# Side-chain replacements in a nanobody directed at a DUF503 protein

The target was a DUF503 domain-containing protein from Chloroflexota.

Target sequence: MVVSVCKIEILLYSRSLKEKRRVIKSLLAQIRSRKNVSAAEVGLQDKFDFSIVGLSSVSDNRKVSESIIDQTIRVIENSKFEFEIIKIEREVALGI

Starting nanobody (VHH), numbered sequentially along the chain: EVQLVESGGGLVQAGGSLRLSCVASGIDISESRLAWYRQPPGNERDWVATIFGDTIYYADSVKGRFTVSRDNAKNTLYLQMNSLEPEDTATYYCWDRGNKIWGQGTLVTVSS

In silico complex, binder last:
Amino acid sequence: MVVSVCKIEILLYSRSLKEKRRVIKSLLAQIRSRKNVSAAEVGLQDKFDFSIVGLSSVSDNRKVSESIIDQTIRVIENSKFEFEIIKIEREVALGI
Amino acid sequence: EVQLVESGGGLVQAGGSLRLSCVASGIDISESRLAWYRQPPGNERDWVATIFGDTIYYADSVKGRFTVSRDNAKNTLYLQMNSLEPEDTATYYCWDRGNKIWGQGTLVTVSS
């Protein structure tokens, strides 16, 4: 079993927490519509112009789990919402 | 055709200053979302600063030391880098989010 994990810090250009929550909720729904990926906001929930989104993907194959994370990052990059990806941290857990 | 060309990089001693330029063509920088990124040797690309309208955002690591400005007549974005540290050594890139275009980069080396 292989698990790929990823944290993505983003700058959202939002002016209020209400606007941020709408954008993040929509982004998470778009990510969660994909197979074999889990997503949540994992940090900076009290900031209206920043967020940290966590991703995970489980597979029997490292290349597959990493590919799913890569594809999900591209979904985020190609989102119609205006933001910047300002940091990506990723890791692969092997061996269960 | 959209192009971004960075310049102004070089070797500087710690505590020194440099001003980077990003000359744009094919876009109007007054209406564009532009950012500075940097890639330290052997590391991933890091966000430095973004200009959006009249608002400028800075990474915490450069806040107070780096200043972004633009000259709309020259269609040029600037990064003024003061109080440089060896950790600022990187290739600096200009990024246009709207067209997803990177410049070629300009190397900044800060020696101790």

All structures were predicted, and every binding outcome was computed from them rather than measured.

## The CDR1 and CDR2 surface

The first design carried R33E in the binder's CDR1. The starting nanobody could not be placed reliably on the target, so the arginine had no assignable partners. Judged against this initial working design, the variant's predicted hold on the target was looser. Its placement was also uncertain, although a cost for charge reversal would fit an acidic patch nearby.

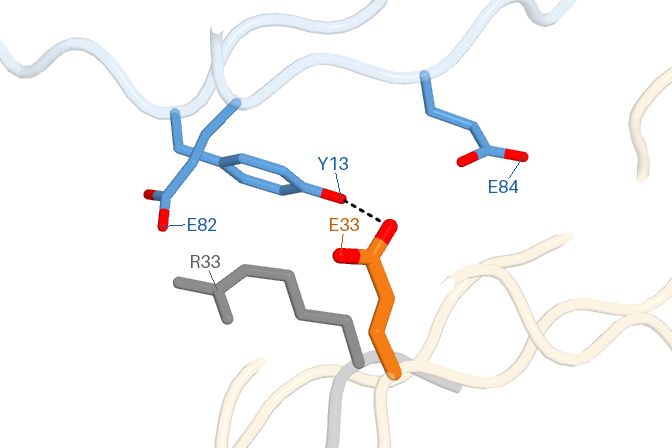
Binder replacement R33E, with the old side chain in gray, the new one in orange and target residues Y13, E82 and E84 in blue. Only one of the repeated predictions is pictured each time, with dashes for its possible hydrogen bonds; a bond that most other predictions lack is treated as absent in the text.

F52Y added a hydroxyl to a CDR2 ring whose contacts were likewise unknown. In short, the prediction was for little or no change in binding, and phenylalanine was retained. The hydroxyl appeared to be tolerated without helping to define a pose.

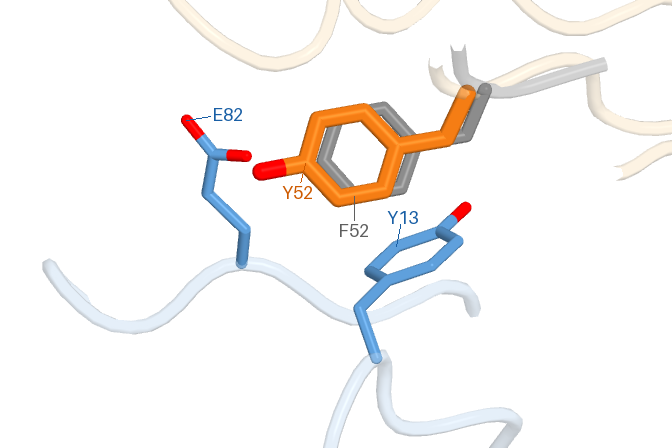
Binder replacement F52Y beside target Y13 and E82.

Y57L exchanged another CDR2 aromatic for a branched aliphatic side chain. Under this replacement, modelled binding was worse. No dependable structure showed why, but leucine lacks both the flat ring and the hydroxyl of tyrosine.

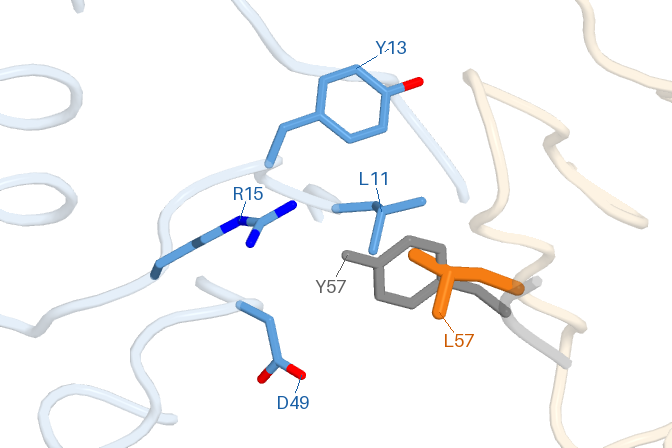
Binder replacement Y57L with target L11, Y13, R15 and D49.

T50I, also in CDR2, kept threonine's branching while trading its hydroxyl for hydrocarbon. The result was predicted to be a poorer binder than the working design. With the pose unresolved, lost hydrogen bonding and added bulk were both plausible causes.

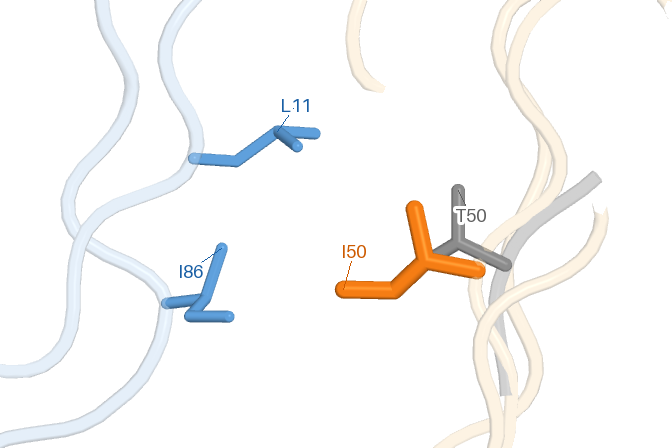
Binder replacement T50I near target L11 and I86, with the old binder laid onto the new pose.

## The CDR3 and CDR2 loops

R97L put a compact hydrophobic residue in place of a long, charged one in CDR3. Computed binding after this replacement was weaker. The complex remained too uncertain to reveal what had been lost.

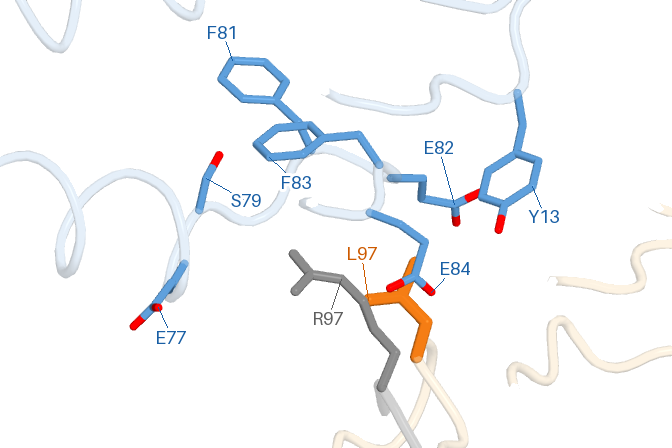
Binder replacement R97L among target residues including Y13, E77, F83 and E84.

Back in CDR2, Y57G removed the side chain altogether. Relative to the working design, the expected grip on the target was looser. No trustworthy pose emerged; glycine may have given up useful surface or made the backbone too flexible.

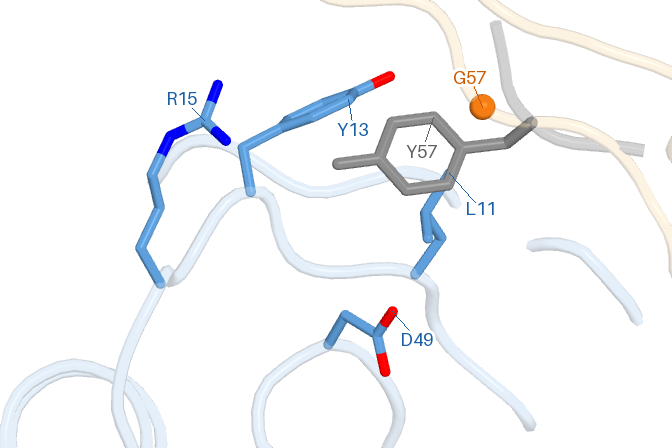
Binder replacement Y57G with target L11, Y13, R15 and D49.

Y57I placed a β-branched hydrophobic residue at the same position. The computed verdict was likely worse binding. Contacts again could not be assigned, but together with leucine this suggested that hydrophobicity alone could not stand in for tyrosine.

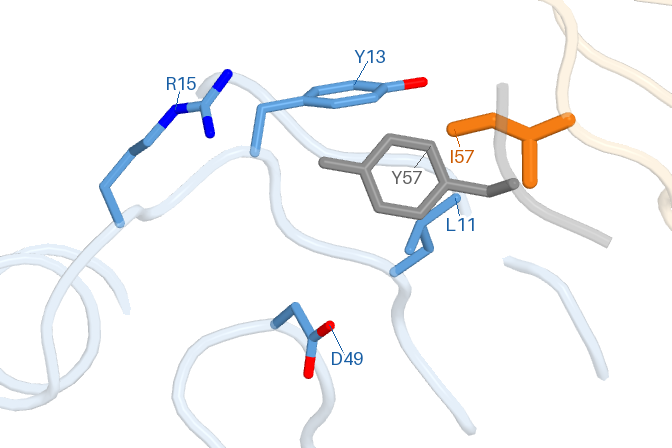
Binder replacement Y57I with target L11, Y13, R15 and D49.

R97F introduced an aromatic ring into CDR3. With phenylalanine there, predicted binding was worse. The binding mode stayed undefined, and bulk by itself seemed no substitute for arginine.

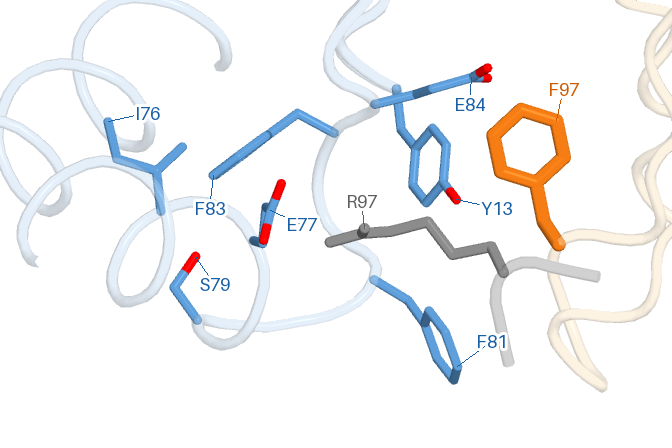
Binder replacement R97F among target residues including Y13, I76, F81 and F83.

R97A cut the same side chain back to a methyl group. This made for a poorer predicted binder than the working design, still without a settled pose. Simply clearing space at this position apparently offered nothing.

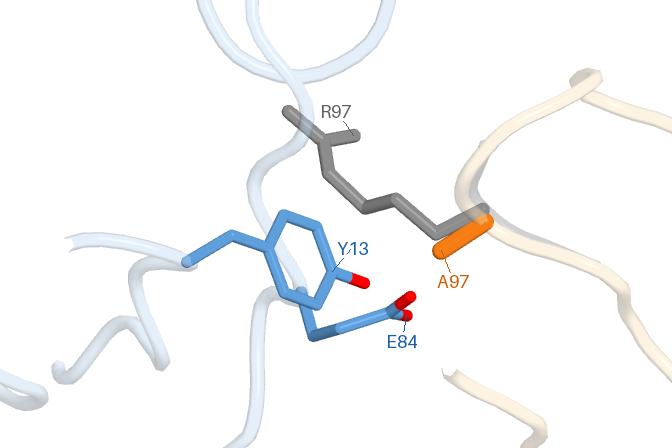
Binder replacement R97A near target Y13 and E84, with the old binder laid onto the new pose.

T55R exchanged a short CDR2 side chain, of unknown contacts, for a long cationic one. Predicted binding after the replacement was stronger, and this became the working design. The nanobody could now be placed with some confidence, with binder R55 close to target R15. Neighbouring positive charges would ordinarily repel, so that proximity did not explain the gain; arginine's reach and hydrogen-bond donors may have mattered more.

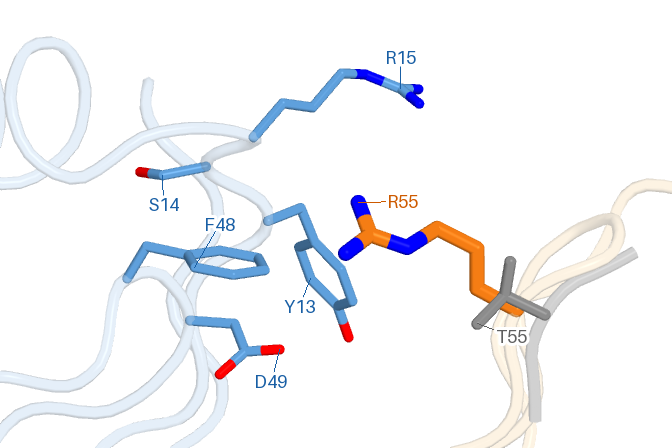
Binder replacement T55R with target Y13, S14, R15, F48 and D49.

R97N was made on top of T55R, where binder R97 hydrogen-bonded to the backbone of target E77 and F83. Compared with the working design, the modelled hold was firmer, and the replacement was carried forward. N97 kept the bond to target F83, gave up that to E77 and formed one to Y13.

Elsewhere, binder Y37 and T50 came to rest against target E84, and binder R55 bonded to the backbone of target S14. Binder W47 and Y57 lost their packing with target F50 and Y13, respectively, and binder K100 lost a hydrogen bond to target N78. The benefit may therefore have come from a resettling of the interface as much as from the new bond.

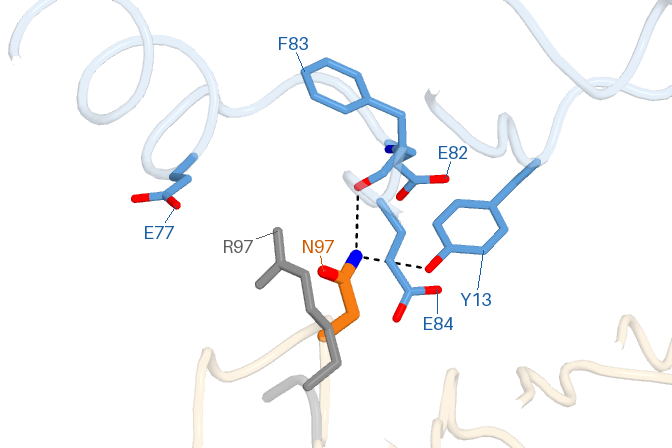
Binder replacement R97N with target Y13, E77, E82, F83 and E84.

N97M substituted a flexible thioether for the amide that bonded to target Y13 and the F83 backbone. In brief, no real change in binding was predicted, and asparagine stayed. M97 lay against target Y13 and E82. Binder T50 gained packing with target Y13 but lost its contacts with E84, while binder Y37 lost its bond to the target I85 backbone. New packing seemed to offset the lost hydrogen bonds, though why methionine was tolerated when leucine had fared poorly in the starting nanobody remained unclear.

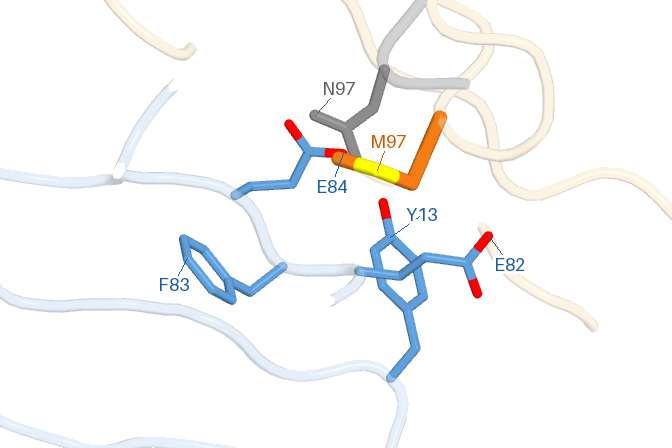
Binder replacement N97M with target Y13, E82, F83 and E84.

## The patch around target L11 and Y13

Y57W enlarged a binder ring that touched target L11, D49 and F50 and hydrogen-bonded to D49. Under Y57W, computed binding was better, and the tryptophan joined the working design. W57 covered target L11, Y13 and F50 while preserving the bond to D49. Binder W47 also regained target F50, and binder R55 settled against target R15. Given the results for leucine, isoleucine and glycine, the site appeared to favor a broad aromatic face carrying a hydrogen-bond donor.

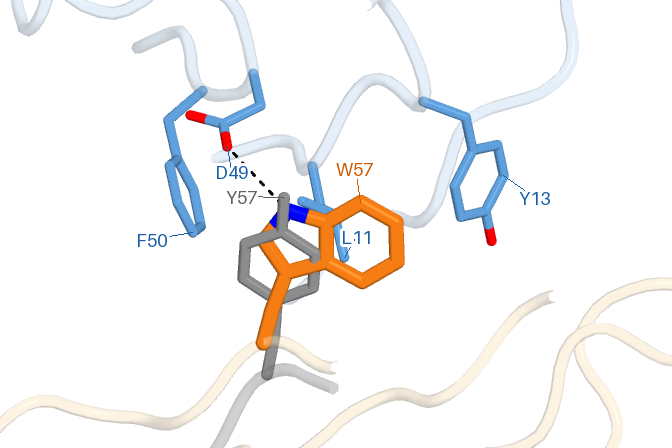
Binder replacement Y57W with target L11, Y13, D49 and F50.

T50K placed a long, positive side chain where binder threonine had touched target L11 and hydrogen-bonded to E84. The variant was predicted to be a far poorer binder than the working design and was set aside. Yet K50 formed a salt bridge with target E84, bonded to Y13 and packed against both as well as L11, while binder N97 lost its bond to target Y13. These contacts did not readily account for so large a decline. Lysine may have displaced N97 from its partner and been costly to strip of water; since isoleucine was also unfavorable, limited space was another possibility.

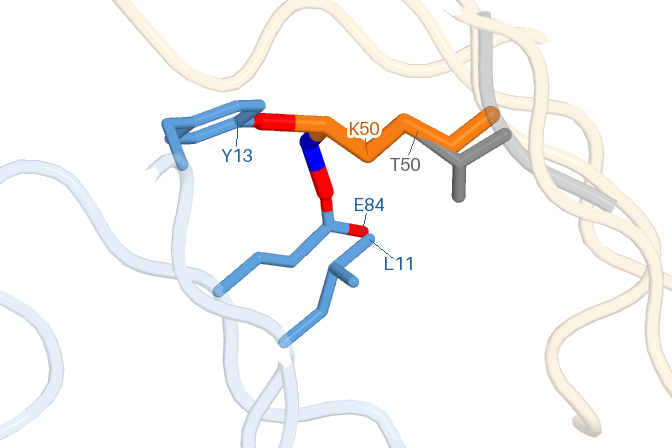
Binder replacement T50K with target L11, Y13 and E84.

## The loop around target R15

R55Q removed the charge from a binder residue that bonded to the backbone of target Y13 and S14 and lay against R15. Modelled binding afterwards was about the same, so arginine remained. Q55 lost the backbone bonds but both touched and hydrogen-bonded to target R15. Positive charge thus seemed dispensable, with a long neutral amide serving comparably.

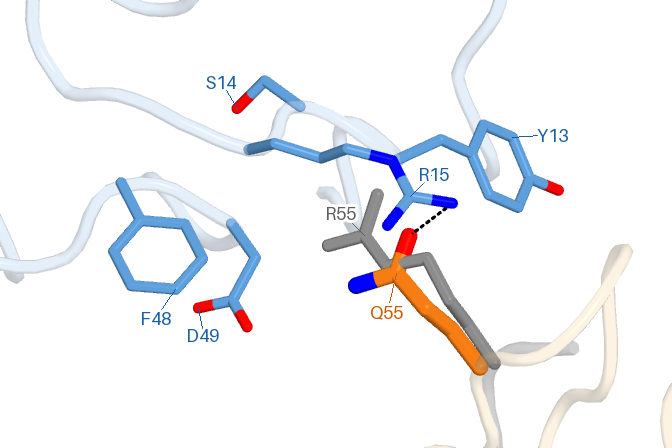
Binder replacement R55Q with target Y13, S14, R15, F48 and D49.

D54N neutralized the adjacent CDR2 aspartate, which formed a salt bridge with target R15. Against the working design, the predicted hold was neither appreciably firmer nor looser, and aspartate was kept. N54 made no persistent contact with the target. The bridge probably contributed little, as is common when water competes for an ion pair.

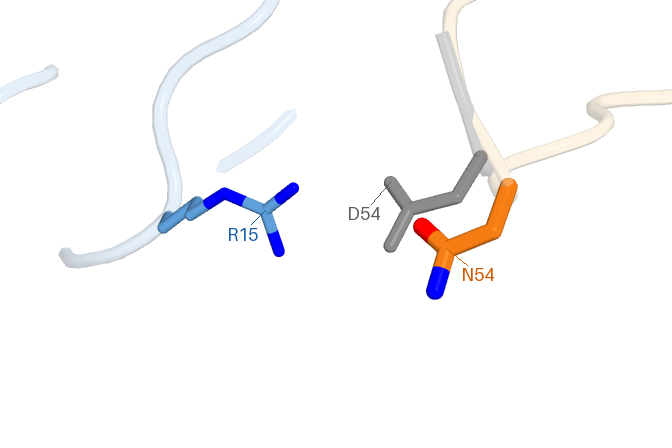
Binder replacement D54N beside target R15.

R55E reversed the charge of the binder arginine that lay along target R15 and bonded to the Y13 and S14 backbone. The prediction, in short, was much worse binding, and the working design stood. Despite its complementary charge, E55 found no stable partner in R15 or any other target residue. Binder D54 also lost its bridge to target R15, and binder Y37 its packing against target E84. Unlike arginine and glutamine, glutamate cannot donate side-chain hydrogen bonds, and a second acid next to D54 may have disturbed the loop. The D54N result argued against blaming the lost bridge alone.

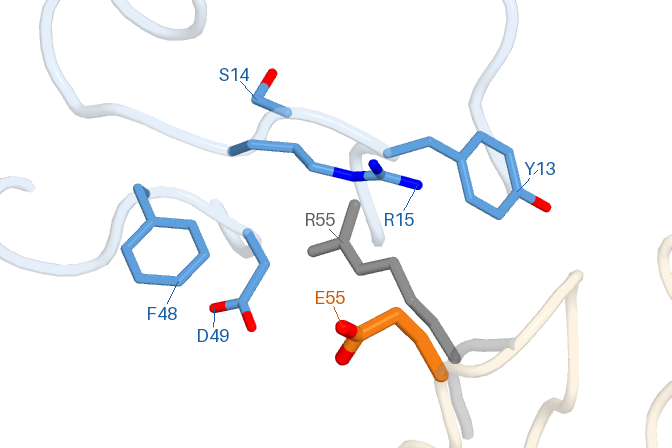
Binder replacement R55E with target Y13, S14, R15, F48 and D49.

## The interface as a whole

The best design combined T55R, R97N and Y57W. It was predicted to bind far better than the starting nanobody, although its interface was modelled with only moderate confidence.

Final sequence: EVQLVESGGGLVQAGGSLRLSCVASGIDISESRLAWYRQPPGNERDWVATIFGDRIWYADSVKGRFTVSRDNAKNTLYLQMNSLEPEDTATYYCWDNGNKIWGQGTLVTVSS

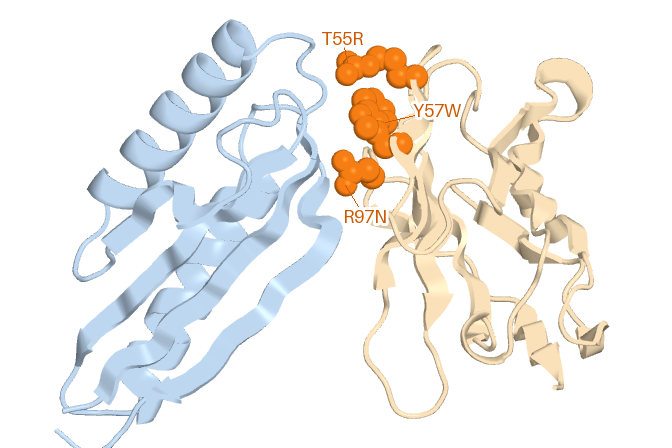
The final complex, with the target in pale blue, the binder in pale orange and side chains that differ from the start as orange spheres.

The predictions favored aromatic cover for target L11, Y13 and F50. Binder W57 touched all three, supported by binder F52 on target Y13 and framework W47 on target F50 and I86. Polar contacts secured the target stretch from E82 to I85: binder R33 paired with E82, N97 bonded to the F83 backbone, T50 and framework Y37 bonded to E84, and Y37 also reached the I85 backbone. Binder D54 and R55 engaged the target loop around R15. The framework positions were never varied, so their importance rested on the model alone.

Overall, the predictions favored a large, hydrogen-bonding aromatic at binder position 57, a long donor such as arginine or glutamine at 55, the small polar threonine at 50 and arginine at 33. Asparagine and methionine served comparably at 97, as did phenylalanine and tyrosine at 52 and aspartate and asparagine at 54. They disfavored aliphatic residues or glycine at 57; leucine, phenylalanine or alanine at 97; isoleucine at 50; and glutamate at 33. The heaviest predicted penalties fell on lysine at 50 and glutamate at 55, even though each offered a charge opposite to that of a nearby target residue.